# Binder mutations against a bacterial MaoC family dehydratase

The target is a bacterial MaoC family dehydratase.

Target sequence: MIDRKFIGVKSPPFDAEVEKGRLRFFAKAIGETNPIYSNESAAQAAGYRSIVMPPTFLFCLEMDQPDPYRWFREMGVPLPRTLHGGQAFKYHQVGCAGDVMTFNSEIIDIYDKKDGALEFIVQDVVITNQQAEAVADFRRTIVIRND

Starting minibinder sequence: SEIDEILKKMKPFAKLLFKLLVKSDSEDDEYNIYGRLIAILMSRILFEENPDYTEYEIEIPEEFQRKLKKIAIKIYKEAKEKKKK

Predicted starting complex, target first:
């Protein structure tokens, strides 16, 4: 059973730059053909600072932190038994190549069902840019199967 | 098979993750690869359904998650063997 003392625990902030090469590769992988997501001249002609970051790129960028599963280890969560239980997000403004995103995460709830056969961790992630402006909020549920 | 179609669509990312893992002295593991594949899959679902999204919820079927974990483990093991050579 995961210790409830971890409710309210925050990770150290993590910064990552939105890189053009990463964006171009991501656009191909998701099948996005609008040139604002891969071509800087096209994005600038459309009125953006540079290549537009699709909001979901932030999910990949989050994994660039040095130890993305650190608190799972600290809580004793066995990664092989984990599942992504769902993710809600709000996107507040457009990000572009060259922006620096800061990720701040917090465990907001831990609970179980079926007498501990299923355990749940709810995380909030707040993402801000280099001007400390809100870019996105994630709420993620991780499911641990102990059965 | 459906697994083969998923692998085909993920192949460019699998190659990138393999390259990064081979070049890195980091303690990255198969779950770092898995986490990135999950992010790409969520993105494909959203872009296929609604390209002008601002507030959404995403859930990935458990079967696909298990298949992605197997892919991630395979990539990780192949990378570790290549570094030993």

Every structure described here, and every gain, loss or neutral effect, is a computational estimate rather than a measurement.

## 1. K9→R and D28→E

The first step mutates binder K9 in helix 1 and D28 in helix 2, neither of which keeps steady contact with the target. The variant scores level with the starting sequence, which remains the parent. R9 stays clear of the interface. E28 forms a salt bridge with target R73 but also lies near the negative D67, so attraction and repulsion may cancel.

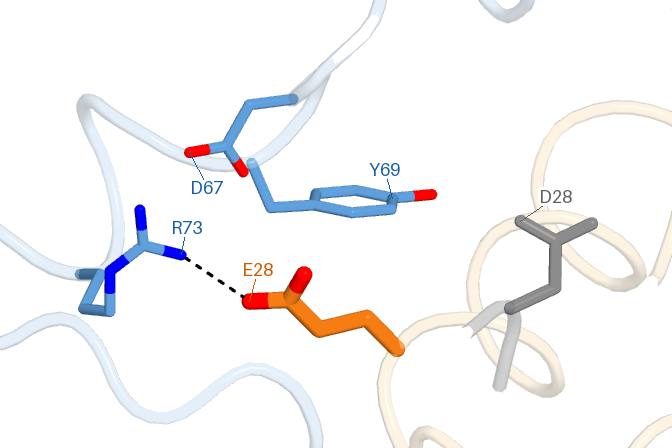
D28→E with target D67, Y69 and R73, the old binder overlaid on the new pose (old side chain gray, new orange, target residues blue). Only one of the repeated predictions is pictured each time, with dashes for its possible hydrogen bonds; the discussion ignores those that don't recur across predictions.

## 2. K9→R, G35→N, M42→E and L46→I

K9→R recurs with mutations in helix 2, where G35 grazes target M63 and Y69, M42 rests on F59, and L46 brushes T56. The combination is predicted to bind better and becomes the parent sequence.

N35 lies against target F59 and M63 and hydrogen-bonds to Y69, E42 hydrogen-bonds to Q87, and I46 meets P55 and F89. R9 remains uninvolved. Filling the space beside a glycine and adding polar partners plausibly outweighs the hydrogen bonds lost at binder Y31 and S43, though no single mutation can be credited.

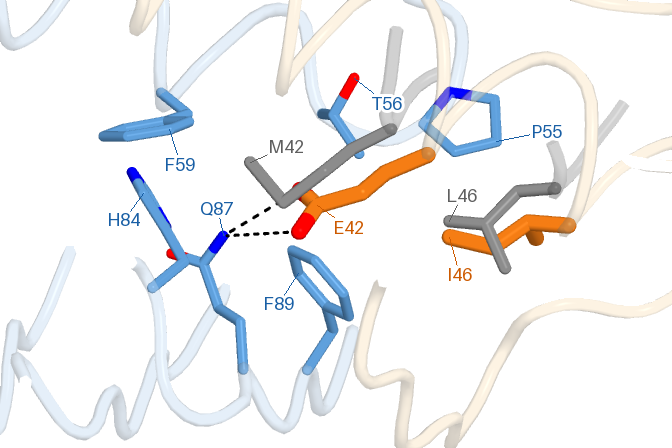
M42→E and L46→I with target P55, T56, F59, H84, Q87 and F89.

## 3. L17→R and E55→Q

Binder L17, in helix 1, leans on target F25, while E55, in the strand, only skims F89 and K90. Mutating both is expected to reduce affinity sharply, and the parent stands. Q55 is as peripheral as the glutamate, but R17 leaves F25 and merely grazes C60. Replacing a hydrophobic partner for that ring with a charged side chain is the likelier cause.

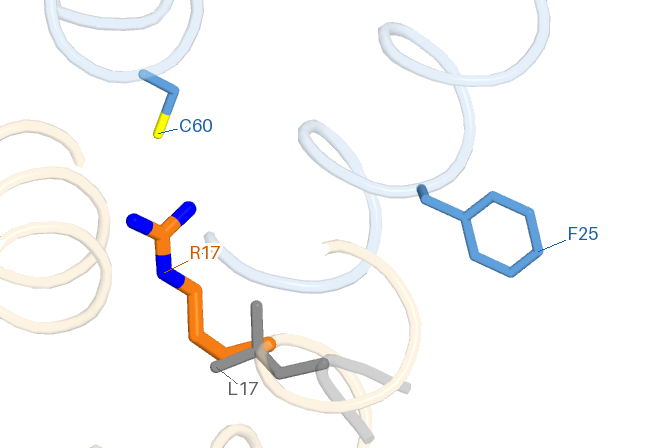
L17→R with target F25 and C60.

## 4. E62→L and Q65→V

In binder helix 3, E62 touches target L83 and forms a salt bridge with R145, and Q65 lies against H84 and hydrogen-bonds to its backbone. The double mutant scores far below the parent and is dropped. It cannot be placed reliably on the target, so its contacts are unknown. Neither leucine nor valine can supply those polar side-chain interactions, which may explain the loss.

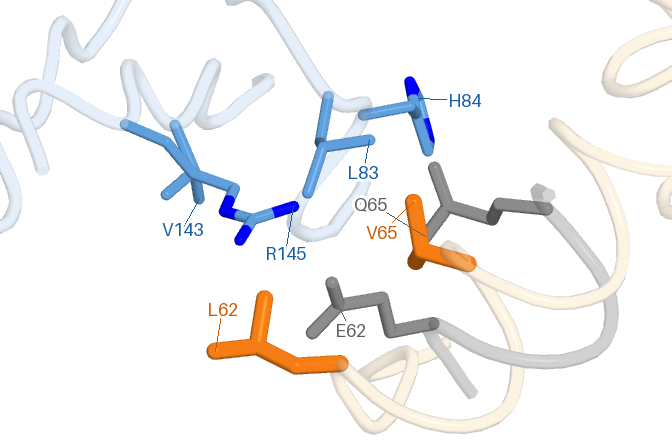
E62→L and Q65→V with target L83, H84, V143 and R145.

## 5. Y31→V and R36→D

Both mutations fall in binder helix 2. Y31 nestles among target Y69, F72, L79 and T82, while R36 touches C60 and pairs with D64, close to the positive R22. The changes are expected to hurt severely and are not kept. No trustworthy pose emerges. Valine is probably too small for the tyrosine's pocket, and aspartate would bring a like charge toward D64; either could be responsible.

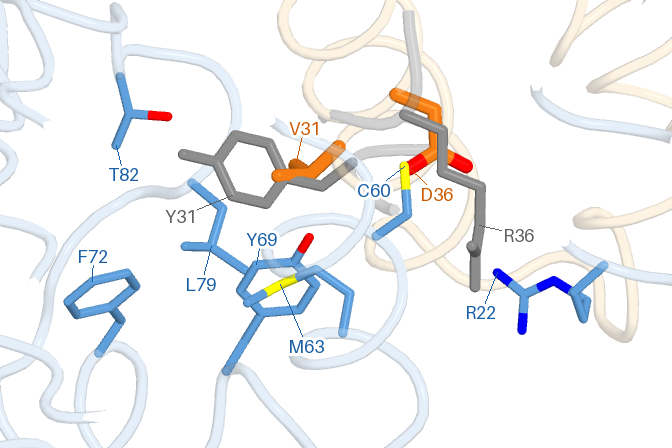
Y31→V and R36→D with target R22, C60, M63, Y69, F72, L79 and T82.

## 6. I40→L and E42→D

In helix 2, binder I40 contacts target A29 and I30, and E42 hydrogen-bonds to Q87. With both mutations the design is predicted to bind much worse, so the parent is retained. The binding mode is too uncertain to inspect. A shorter aspartate might fall short of Q87 and leave its charge poorly satisfied, but this step cannot separate that from the change in branching at position 40.

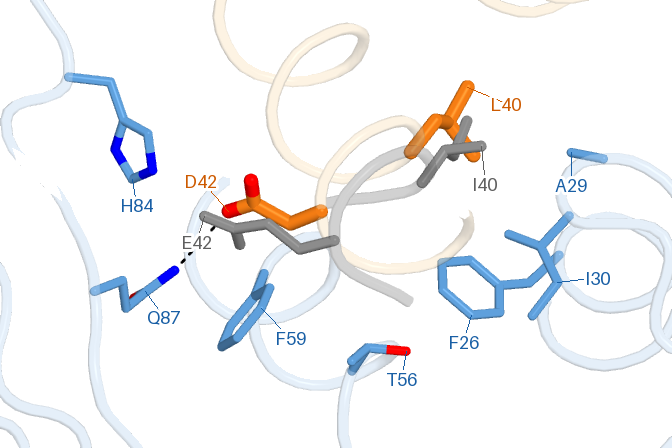
I40→L and E42→D with target F26, A29, I30, T56, F59, H84 and Q87.

## 7. D28→E and R36→H

In the parent sequence, binder D28 touches target Y69 near D67, and R36 still sits between its partner D64 and the like-charged R22. This pair of mutations is expected to enhance affinity, and both are carried forward.

E28 adds contact with target L79 and a salt bridge to R73, and binder N32 gains a hydrogen bond to Y69. H36 gives up the D64 bridge but lies against C60 and M63. A compact, largely neutral ring may suit this spot by relieving repulsion from R22. The neutral result with D28→E in step 1 points toward the histidine, although the background differs.

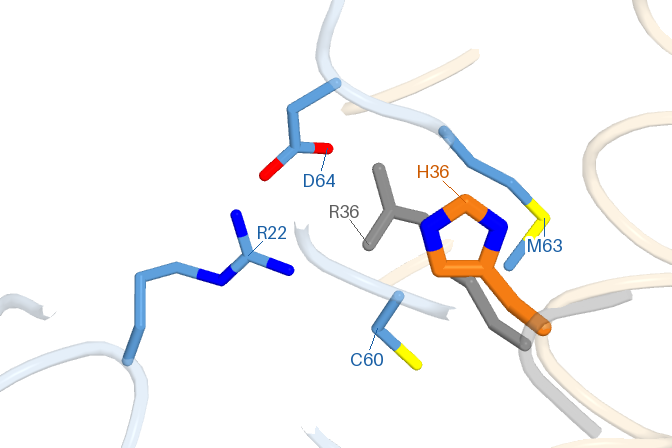
R36→H with target R22, C60, M63 and D64.

## 8. Y31→F and N32→M

Binder Y31 occupies its pocket, and its neighbor N32 both touches and hydrogen-bonds to target Y69. Mutating them leaves predicted binding essentially unchanged, and the parent stays. F31 keeps the contacts with target Y69, F72, L79 and T82, suggesting that the ring matters more than the hydroxyl. M32 trades the hydrogen bond for nonpolar contact spanning M63, P68 and Y69.

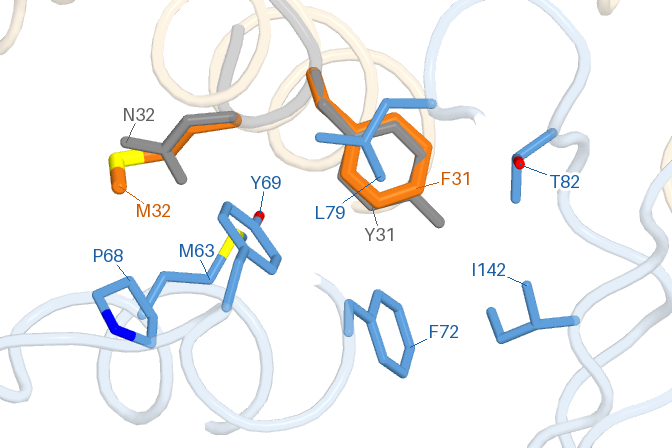
Y31→F and N32→M with target M63, P68, Y69, F72, L79, T82 and I142.

## 9. L16→A, N32→D, E42→L and E57→D

Binder L16 in helix 1 touches target F25, N32 and E42 in helix 2 hydrogen-bond to Y69 and Q87, and E57 in the strand rests on A88. The variant scores below the parent and is set aside.

A16 and D32 keep their partners, whereas L42 cannot hydrogen-bond to Q87 and D57 scarcely reaches A88. Binder Y34 also loses a hydrogen bond to the target H84 backbone. These losses probably outweigh small gains elsewhere. Together with step 6, the result suggests that position 42 needs both length and polarity.

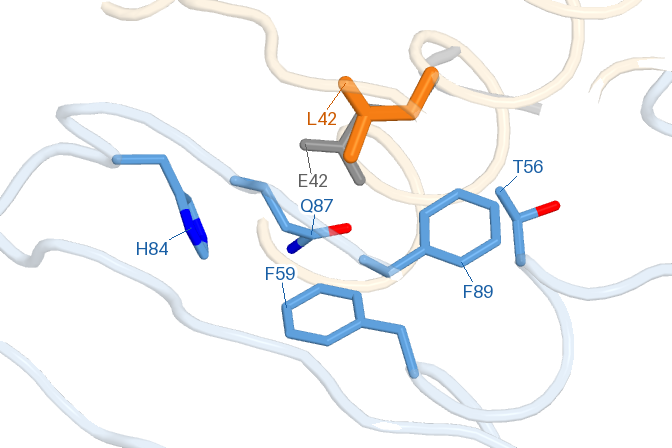
E42→L with target T56, F59, H84, Q87 and F89.

## 10. N32→F, N35→S, E57→H and Q65→P

Binder N32 and N35 both hydrogen-bond to target Y69, with N35 also against F59 and M63. E57 touches A88, and Q65 engages L83 and H84. A large drop in affinity is expected from these mutations, and none is adopted. The complex has no dependable pose. Proline may distort helix 3 as well as removing the bond to H84, and serine would fill less space than N35, but the causes cannot be separated.

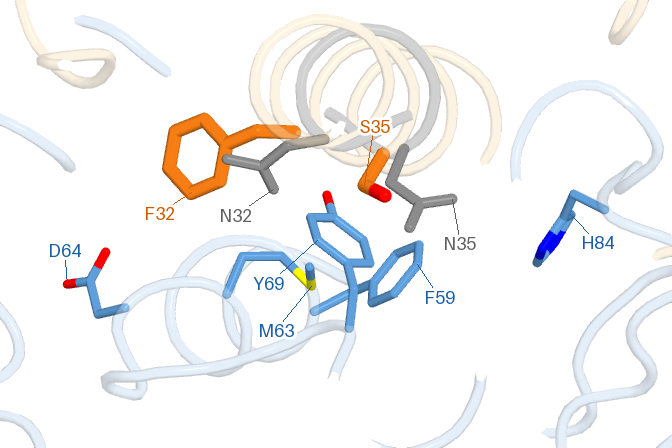
N32→F and N35→S with target F59, M63, D64, Y69 and H84.

## 11. L21→V and K23→Q

Binder L21 in helix 1 and K23 in the following loop make only glancing contact with target D64 and P66, respectively. The mutant is predicted to bind worse, leaving the parent in place. V21 loses touch with the target, and Q23 skims the stretch from D64 to P68. These local changes explain little. The cost may be indirect, since binder Y34, A39 and S43 lose hydrogen bonds to target H84, T56 and P55, although others form.

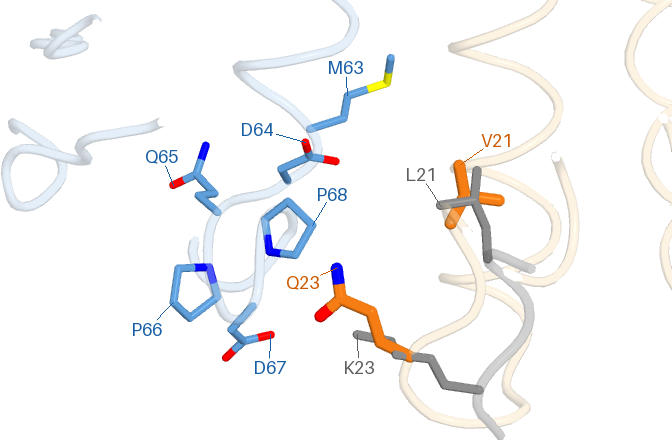
L21→V and K23→Q with target M63, D64, Q65, P66, D67 and P68.

## 12. Y53→F and E55→G

Binder Y53, in the loop before the strand, lies against target P55 and Y91, while E55 lightly brushes F89 and K90. The variant scores on a par with the parent and is not taken up. F53 retains Y91, G55 stays marginal, and binder E42 gains contact with F89. Binder T54 loses its backbone hydrogen bond to Y91, so this end of the strand pairing seems to tolerate some loosening.

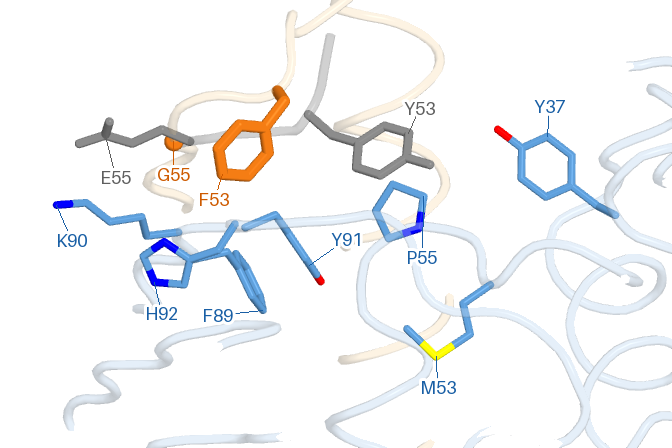
Y53→F and E55→G with target Y37, M53, P55, F89, K90, Y91 and H92.

## 13. I40→L and F47→L

In binder helix 2, I40 touches target F26, A29 and I30, and F47 spreads across I30, E32, Y37, P54 and P55. The two leucines are expected to help, and this variant becomes the parent sequence.

L40 keeps the same partners, while L47 touches only target E32 and P55. Binder S43 now meets P55 instead of T56, and R44 meets I30. A smaller residue at 47 may let the helix settle more comfortably, although neither mutation is isolated. The acceptance of L40 also makes E42→D the stronger suspect in step 6.

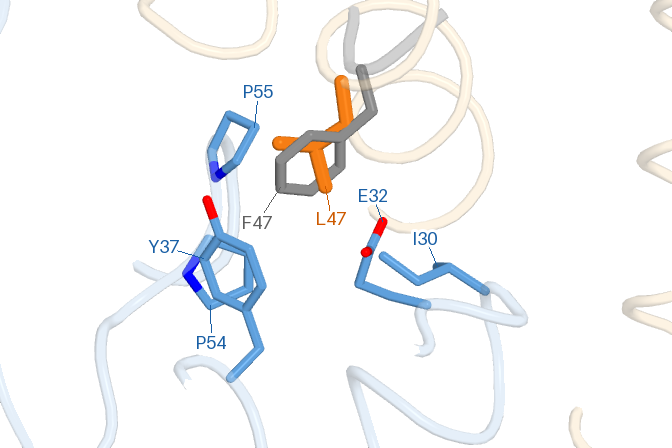
F47→L with target I30, E32, Y37, P54 and P55.

## 14. F13→Y and E28→D

Binder F13, in helix 1, lies over target K28 and A29, and E28 touches Y69 and L79 while pairing with R73. The mutations are expected neither to help nor to hurt, and the parent is kept. Y13 adds contact with target F25; D28 loses L79 but preserves the salt bridge. Either acid appears adequate here, unless the two changes offset each other.

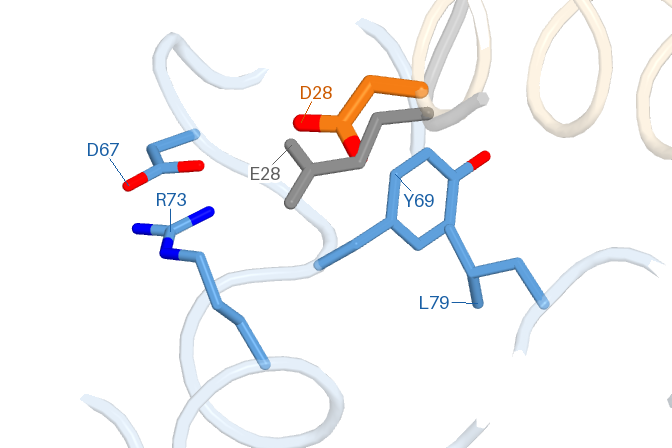
E28→D with target D67, Y69, R73 and L79.

## 15. E27→D and K82→A

Binder E27, early in helix 2, rests on target P80, whereas K82, near the binder's C terminus, has no lasting target contact. Predicted affinity hardly moves, so the parent is unchanged. D27 touches target L79 and P80, A82 remains away from the interface, and binder H36 gains a hydrogen bond to D64. Retaining the charge at 27 probably makes this an easy exchange.

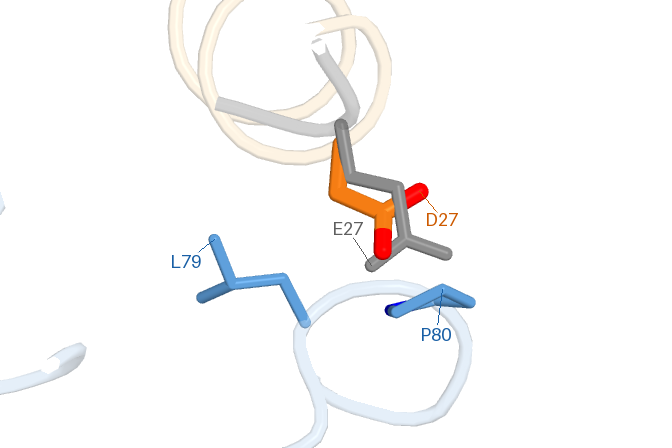
E27→D with target L79 and P80.

## 16. E27→K, Y34→W, I38→H and R44→K

Along binder helix 2, E27 touches target P80, Y34 and I38 lie against H84, and Y34 hydrogen-bonds to its backbone. R44 touches I30, hydrogen-bonds to its backbone and forms a salt bridge with E32. The resulting design scores far below the parent and is discarded.

K27 only grazes target L79, and W34 makes no stable contact. H38 still meets H84, but K44 keeps I30 without either polar interaction. Losing anchors at separate points along the helix probably accounts for the drop; even lysine seems unable to reproduce arginine's reach and bonding here.

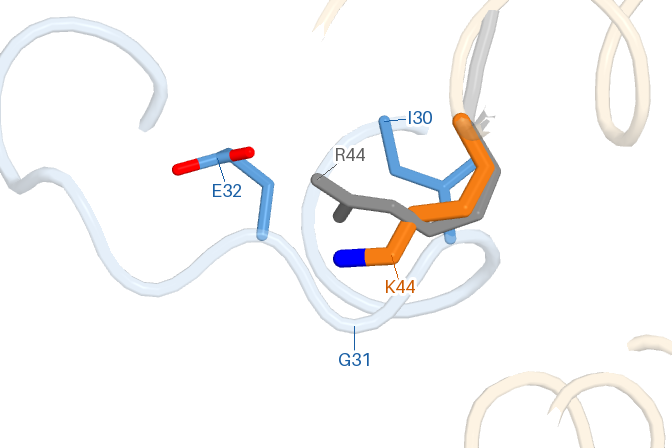
R44→K with target I30, G31 and E32.

## 17. F13→W, L17→N, E28→D and E55→R

Binder F13 covers target K28 and A29, L17 touches F25, E28 pairs with R73, and E55 now rests on K90. These mutations are expected to reduce affinity and are not retained.

The binder shifts on the target. W13 reaches F25, but N17 and R55 disengage, and D28 loses its salt bridge while staying near D67. Binder L16 also leaves F25. As in step 3, a polar residue at 17 may weaken this hydrophobic patch, while R55 could be repelled by target K90.

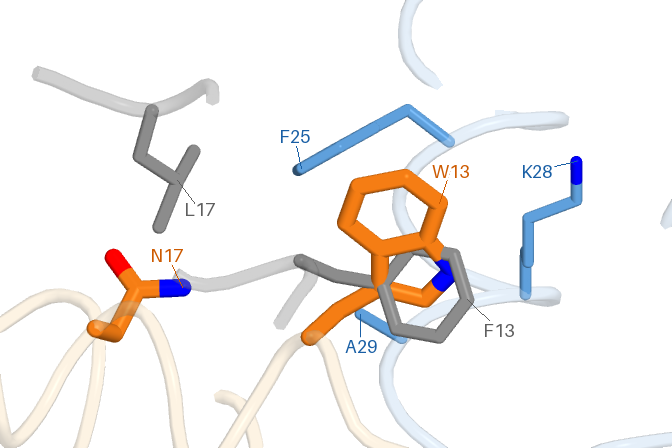
F13→W and L17→N with target F25, K28 and A29.

## 18. L21→R and I38→Y

Binder L21 has no persistent target contact in this parent, and I38 lies against target H84. The variant is predicted to bind about equally well and does not replace the parent. Y38 maintains contact with H84, suggesting room for a ring. R21 approaches the like-charged target R22 without evident net cost.

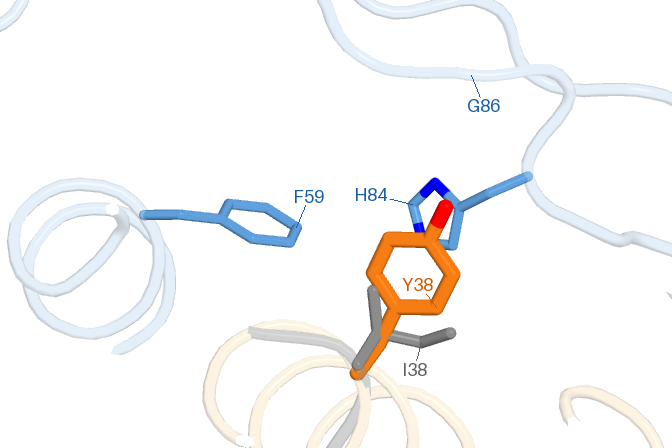
I38→Y with target F59, H84 and G86.

## The final design and the target's preferences

The best design is that of step 13, carrying K9→R, D28→E, G35→N, R36→H, I40→L, M42→E, L46→I and F47→L. It scores far above the start, with a confidently predicted interface.

Final sequence: SEIDEILKRMKPFAKLLFKLLVKSDSEEDEYNIYNHLIALLESRIILEENPDYTEYEIEIPEEFQRKLKKIAIKIYKEAKEKKKK

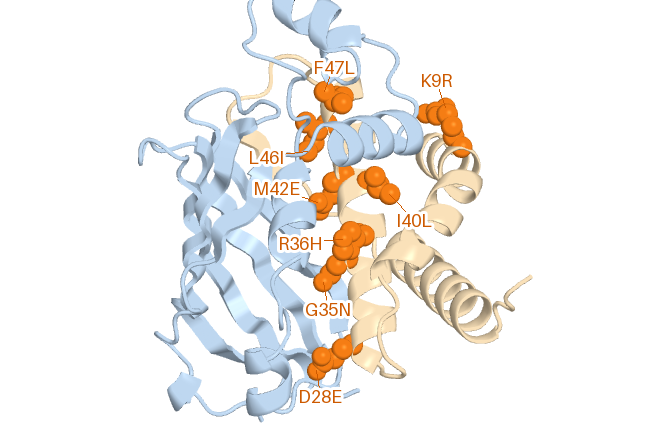
The final complex, with the target pale blue, the binder pale orange and side chains that differ from the start as orange spheres.

Binder helix 2 carries most of the interface. The predictions favor an aromatic ring at 31 for the target's Y69, F72, L79 and T82 pocket, asparagine at 35 beside F59 and Y69, and histidine at 36 against C60 and M63. They also favor aliphatic residues at 40, 46 and 47, glutamate at 42 for target Q87, and the bonds from binder Y34 to H84 and from R44 to I30 and E32.

On either side, they favor leucine at binder 17 against target F25, and polar E62 and Q65 for target R145 and H84. The binder strand pairs through its backbone with target Q87, F89 and Y91. Conservative changes at binder 27, 28 and 53 appear tolerated.

Because the mutations come in groups, these preferences are inferences. The predictions argue against polar residues at 17, a small side chain at 31, an acid at 36, a shorter or nonpolar residue at 42, and stripping the polar contacts from 34, 44, 62 and 65.